Substitutions in a nanobody against an ASCH domain protein

The starting design was a 126-residue nanobody (VHH), modelled against helices and loops of an ASCH domain-containing protein from Alphaproteobacteria. Every structure and every change in binding described here was a computational prediction, unconfirmed by measurement.

Target sequence: MADTIPAITVWQPWATLIALKLKPWEFRKWPAPKSLVGRRLAIHAGARPMKKDELKELLLMLRKEGEMGTGLEVEPSIELLERCLAGLALPLSHIVCTVRLGTPILASQLPARYVDSDRINHQMFAWPMEEVRALEPPVPATGAQGFWNWKGADAHG

Starting design: EVQLQASGGGLVQAGGSLRLSCAASGRTFNSARMAWFRQAPGKEREFVTAITRIYGLTSYTDSVKGRFTISRDNAKNTVYLEMNSLKPEDTAVYYCATQDPDTFGPFRQPDGYNYWGQGTQVTVSS

Residues are numbered sequentially along each chain, without an antibody numbering scheme. The binder's CDR2 loop lay across a hydrophobic patch, with Tyr55 among target Leu20, Leu80, Leu88 and Leu90, and Leu57 against target Pro76, Glu79 and Leu80. Binder Arg53 formed a salt bridge with target Glu136, as binder Lys65 and Arg108 did with target Glu75. CDR3 made backbone hydrogen bonds to target Lys21 and Glu73. Each trial altered the best design so far, called the template, and was compared with it.

1. Leu57Phe + Pro106Ile ranked far lower than the starting design. Leu57 had rested on the target helix bearing Pro76, Glu79 and Leu80, while Pro106 in CDR3 only grazed target Glu73. The variant could not be placed reliably, so its contacts were unknown, and the two effects could not be separated.

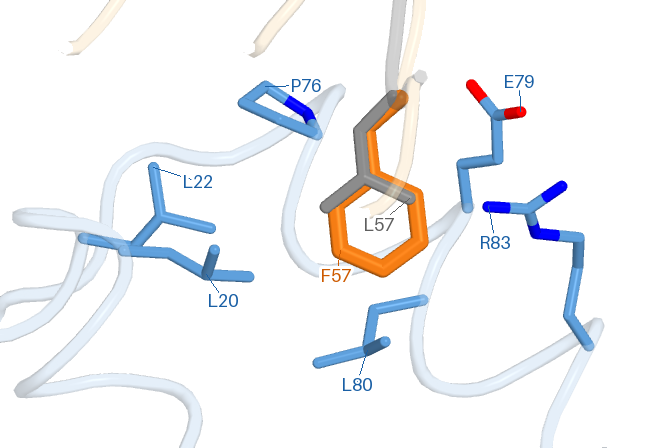
Leu57Phe laid onto the template's pose, with the old side chain gray, the new one orange, and target residues including Pro76, Glu79 and Leu80 blue. In every panel, a dashed line is a polar contact in that particular model; only those that persist from model to model count as bonds in the text.

2. Arg53Pro + Leu57Pro came out far behind in the prediction. The pair removed both the arginine that bridged to target Glu136 and the leucine on the helix, and no dependable binding mode emerged. Proline restricts the backbone and lacks an amide hydrogen, so CDR2 may also have been distorted.

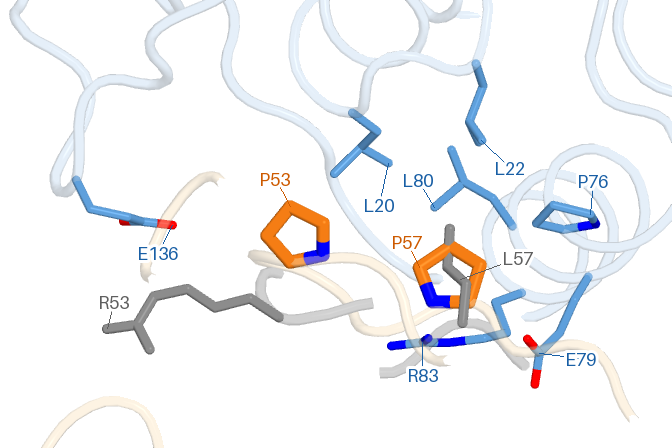
Arg53Pro + Leu57Pro with target Pro76, Glu79, Leu80 and Glu136.

3. Leu57Tyr was far inferior by the score. This substitution alone left the binder without a trustworthy position on the target. The space beside target Pro76, Glu79 and Leu80 probably suited a branched aliphatic side chain better than a large, rigid ring, which would also fit trial 1.

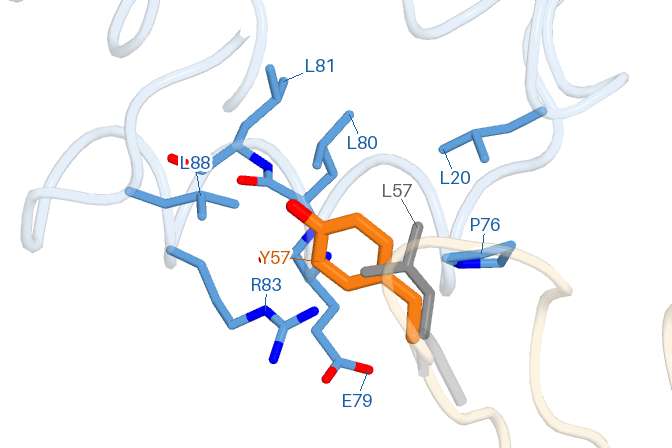
Leu57Tyr laid onto the template's pose, beside target Pro76, Glu79, Leu80 and Arg83.

4. Thr103Val ranked higher and became the template. Valine replaced a hydroxyl with a methyl at this CDR3 position and kept the backbone hydrogen bond to target Lys21. Elsewhere, binder Asn30 met target Ala134, and binder Ser31 took over from Ala32 against target Lys21. Binder Arg27 approached the like charge of target Arg133, and binder Arg53 lost its salt bridge. These mixed shifts did not clearly explain the gain.

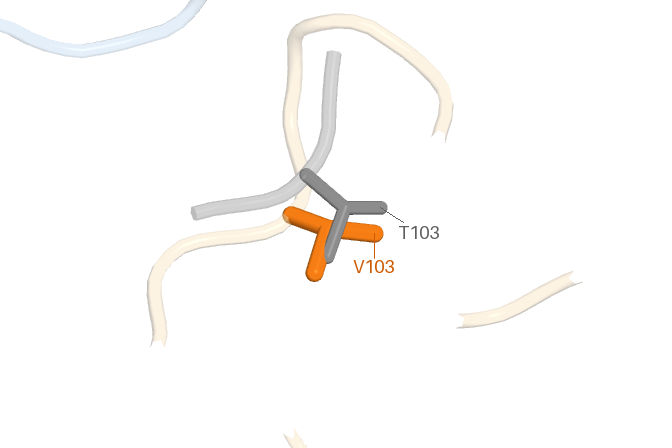
Thr103Val, with no target residue near enough to be drawn.

5. Phe29Thr + Tyr55Glu ranked far worse than the new template. Phe29 in CDR1 had only brushed target Arg133, whereas Tyr55 had sat among the target's leucines and made a backbone hydrogen bond with target Arg83. The variant gave no reliable complex. A carboxylate in a hydrophobic patch was the likelier cause, though this pair could not establish that.

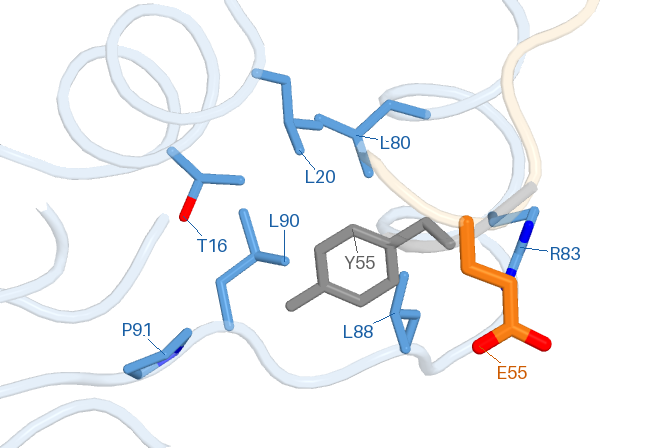
Tyr55Glu laid onto the template's pose, among target Leu20, Leu80, Leu88 and Leu90.

6. With Tyr55Gln + Gly56Asn, the design came out far behind in the prediction, and its placement was uncertain. Glutamine is neutral but polar, and probably replaced the ring poorly against the leucines. Gly56 had made only marginal contact with target Glu79, though its flexibility may have helped the loop turn.

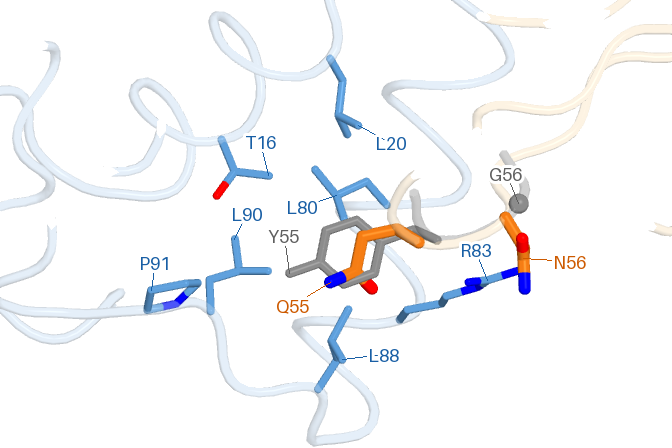
Tyr55Gln + Gly56Asn with target Leu20, Leu80, Arg83, Leu88 and Leu90.

7. Phe104Arg + Pro106Gly was superior by the score, and both substitutions were carried forward. In the template's CDR3, Phe104 had leaned on target Pro24 and Trp25, and Pro106 on target Arg113. Arg104 instead lay against target Glu130 and formed a salt bridge with it, while Gly106 just reached target Glu73. The new charge pair was a plausible reason for the gain, but a freer backbone could also have contributed.

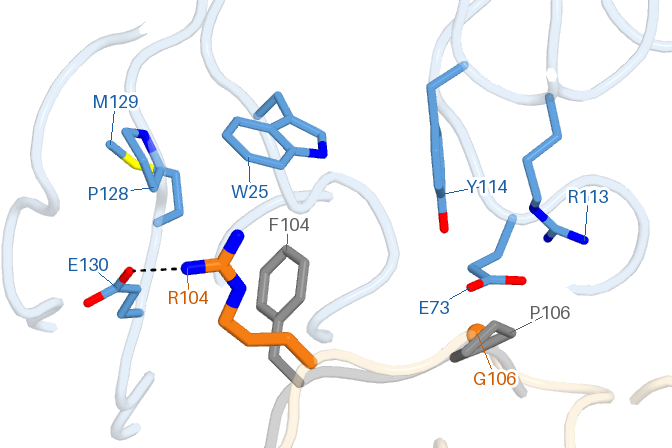
Phe104Arg + Pro106Gly with target Trp25, Glu73, Arg113 and Glu130.

8. Arg33Lys + Thr52Ser ranked lower. Arg33 in CDR1 had scarcely met target Lys21, whereas Lys33 brought its positive charge close to it. Neither residue at binder position 52 held a steady target contact. Repulsion might have contributed, although a like-charge approach between binder Asp62 and target Glu75 disappeared at the same time.

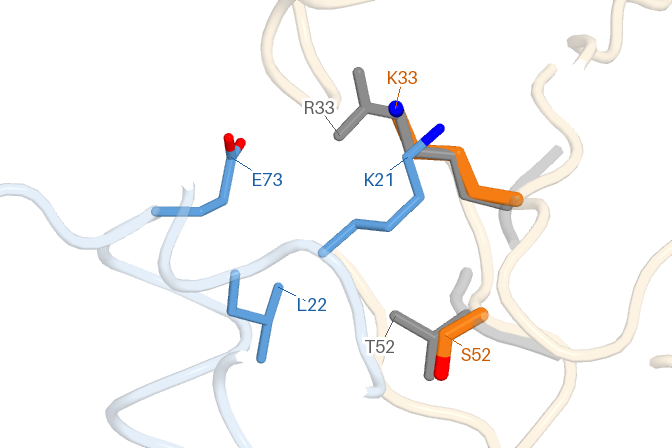
Arg33Lys + Thr52Ser with target Lys21, Leu22 and Glu73.

9. Thr58Asp + Val103Trp proved far inferior by the score. In CDR2, Asp58 kept the backbone hydrogen bond to target Glu79 but replaced threonine's additional hydrogen bond with a negative charge facing that glutamate. Binder Ser59 and Tyr60 also lost contacts with target Glu75. Trp103 retained the backbone bond to target Lys21. Repulsion along the acidic helix seemed the simplest reading, though tryptophan's bulk could not be excluded.

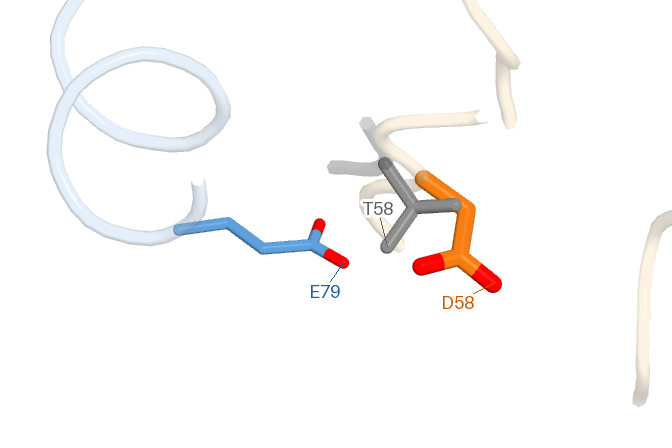
Thr58Asp beside target Glu79.

10. Tyr55Ala + Phe107Tyr ranked far worse, with no credible docked arrangement. Alanine removed the ring that had covered target Thr16 and the leucine patch. Phe107 in CDR3 had nestled against target Leu22, Glu73 and Pro76, where an added hydroxyl might have fitted poorly, but its share of the loss was unknown.

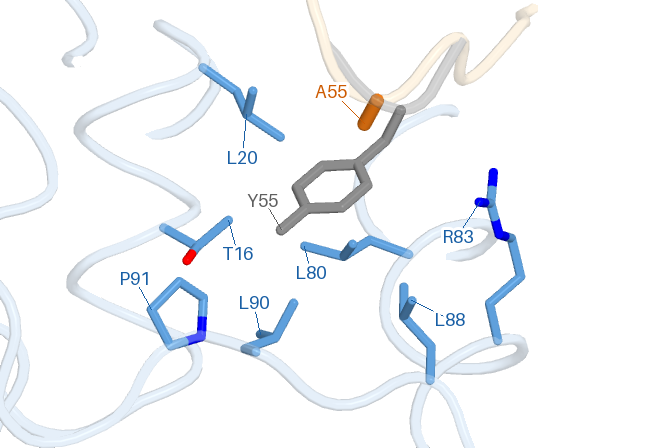
Tyr55Ala laid onto the template's pose, facing target Thr16, Leu20, Leu80, Leu88 and Leu90.

11. Arg53Leu + Gly106Met ranked about level with the template, which was kept. Arg53 had regained its salt bridge to target Glu136 in this template, and Leu53 made no lasting contact in its place. Met106 reached target Glu67, Glu73, Arg113 and Tyr114, and binder Arg33 gained a salt bridge with target Glu73. Gains and losses may have cancelled, or neither may have mattered much.

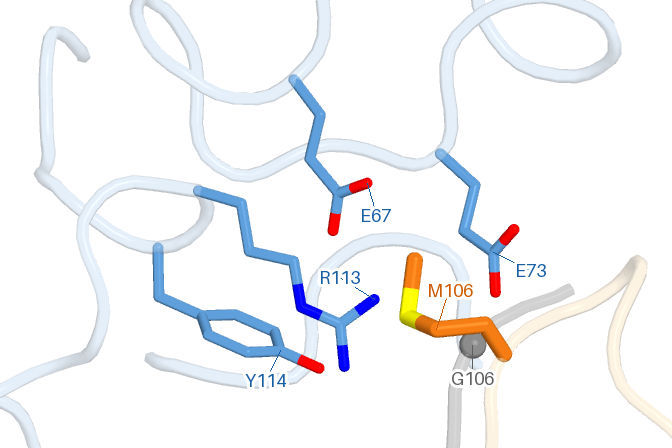
Gly106Met with target Glu67, Glu73, Arg113 and Tyr114.

12. Arg53Lys + Gln109Trp came out far behind in the prediction. Lys53 preserved the salt bridge to target Glu136, and Trp109 in CDR3 lay against target Arg113, where glutamine had made no steady contact. The contacts did not explain the loss: an interface could look fuller and still fare worse.

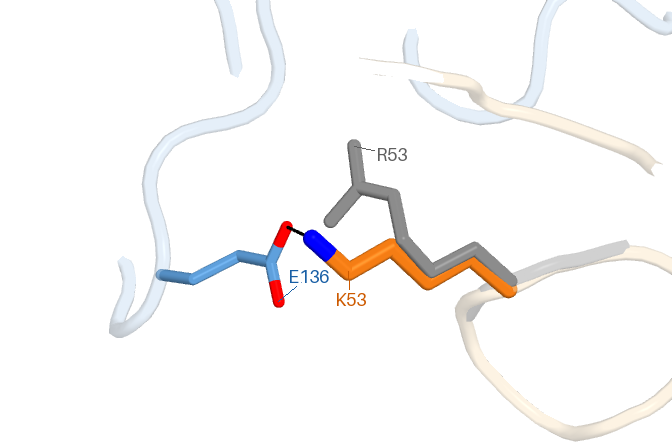
Arg53Lys beside target Glu136.

13. Arg108Tyr was inferior by the score. The CDR3 arginine had formed a salt bridge with target Glu75, while tyrosine only skimmed the target from Glu73 to Pro76. Because the substitution came alone, it suggested that this acidic stretch favored a positive partner over a neutral ring.

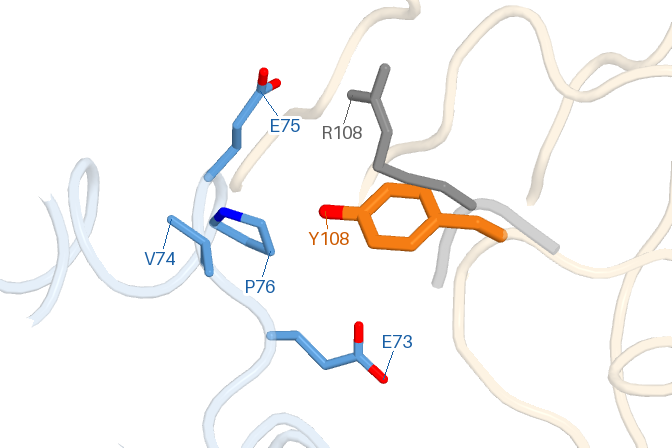
Arg108Tyr with target Glu73, Val74, Glu75 and Pro76.

14. Ile54Thr + Tyr55Arg ranked far lower, and the binder found no convincing seat. Ile54 had pressed against target Leu20 and Glu136, next to Tyr55 on the leucine patch. Making one neighbor polar and the other charged probably deprived CDR2 of much of its hydrophobic surface.

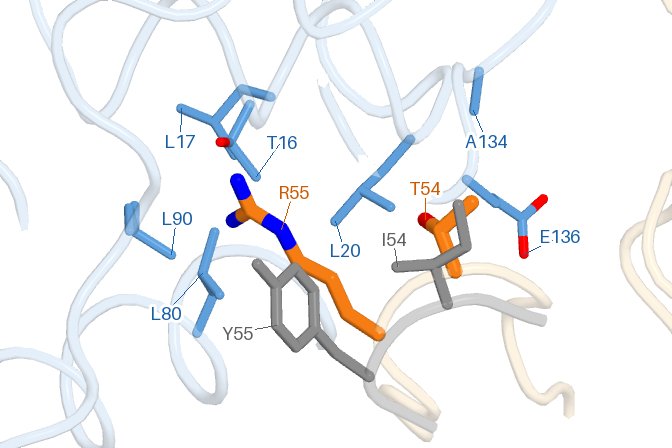
Ile54Thr + Tyr55Arg laid onto the template's pose, with target Leu20, Leu80, Leu90 and Glu136.

15. Tyr55Glu, this time alone, ranked far worse. No reliable pose remained, so this substitution was enough to reproduce the result of trial 5 without Phe29Thr. A carboxylate is costly to pull out of water, and the target leucines that had surrounded the ring presumably offered it no compensation.

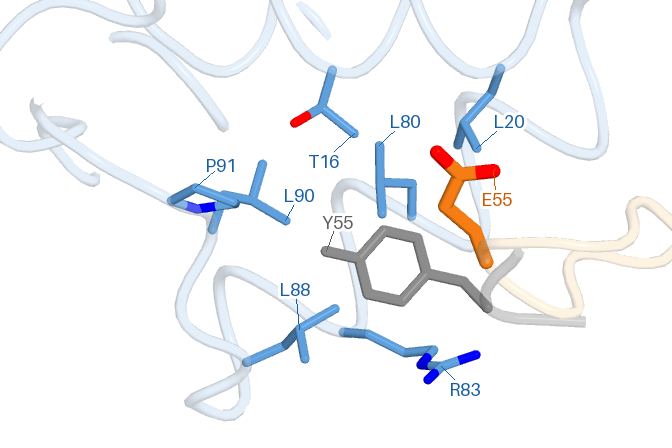
Tyr55Glu laid onto the template's pose, with target Thr16, Leu20, Leu80, Leu88 and Leu90.

16. Tyr55Val came out far behind in the prediction and could not be positioned with confidence. Valine is nonpolar, so hydrophobic character alone seemed insufficient. Its short side chain probably could not span the target patch from Thr16 and Leu20 to Leu88 and Leu90 as tyrosine had.

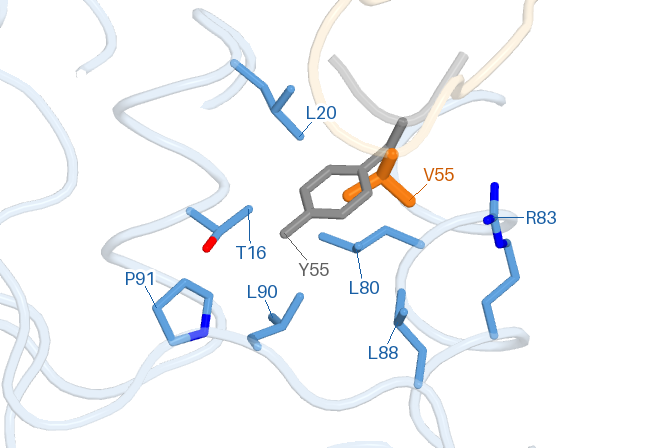
Tyr55Val with target Thr16, Leu20, Leu80, Leu88 and Leu90.

17. Gln99Asp + Asp100Thr ranked far higher and was kept. Both original CDR3 residues had only glanced off target Lys21. Now Asp99 formed a salt bridge with it and Thr100 made a backbone hydrogen bond to it, while binder Pro101 gave up its own. Binder Asn30 gained contact with target Arg133, and binder Asp102 left target Glu131. Moving the negative charge by one position plausibly aimed it better at the lysine, though neither substitution was tested alone. The gain came despite binder Arg33 drawing near the like charge of target Lys21.

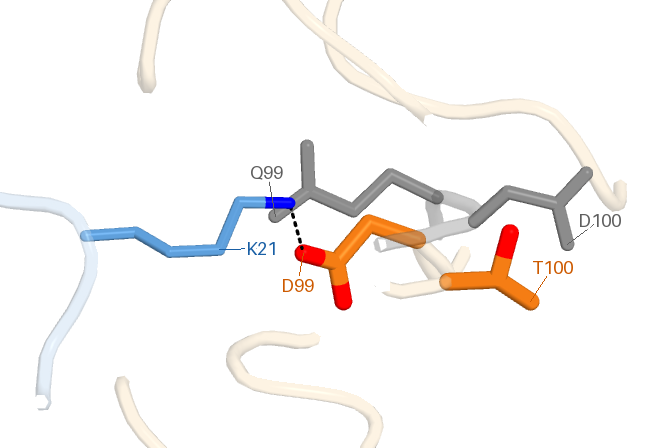
Gln99Asp + Asp100Thr with target Lys21.

The best design overall came from trial 17 and carried Gln99Asp + Asp100Thr + Thr103Val + Phe104Arg + Pro106Gly, all in CDR3. It ranked far better than the starting design, and its interface was predicted with confidence.

Final design: EVQLQASGGGLVQAGGSLRLSCAASGRTFNSARMAWFRQAPGKEREFVTAITRIYGLTSYTDSVKGRFTISRDNAKNTVYLEMNSLKPEDTAVYYCATDTPDVRGGFRQPDGYNYWGQGTQVTVSS

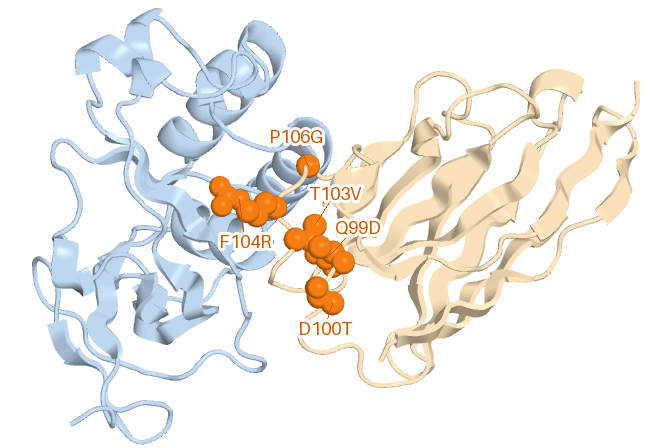
The whole final complex, with the target pale blue, the binder pale orange, and side chains that differ from the start as orange spheres.

Against this target, the predictions favored keeping the hydrophobic face of CDR2: the large aromatic Tyr55 on the target's leucine patch, Ile54 beside it, and the aliphatic Leu57 on the helix. Every variant that replaced Tyr55 or Leu57 ranked far lower. Binder Phe107 supplied further nonpolar contact at target Leu22 and Pro76, although, like Ile54, it was never varied alone.

Around that core, they favored complementary polar partners: binder Asp99 and the CDR3 backbone at target Lys21, binder Arg104 at target Glu130, binder Arg108 at target Glu75, and the neutral hydrogen bonder Thr58 at target Glu79. Of these, only Arg108 was tested singly. The predictions argued against small, polar or charged replacements at binder position 55, an aromatic ring at 57 and, less certainly, prolines in CDR2 or an acid at 58. The room for predicted improvement lay in CDR3, most plausibly in matching its charges to the target's.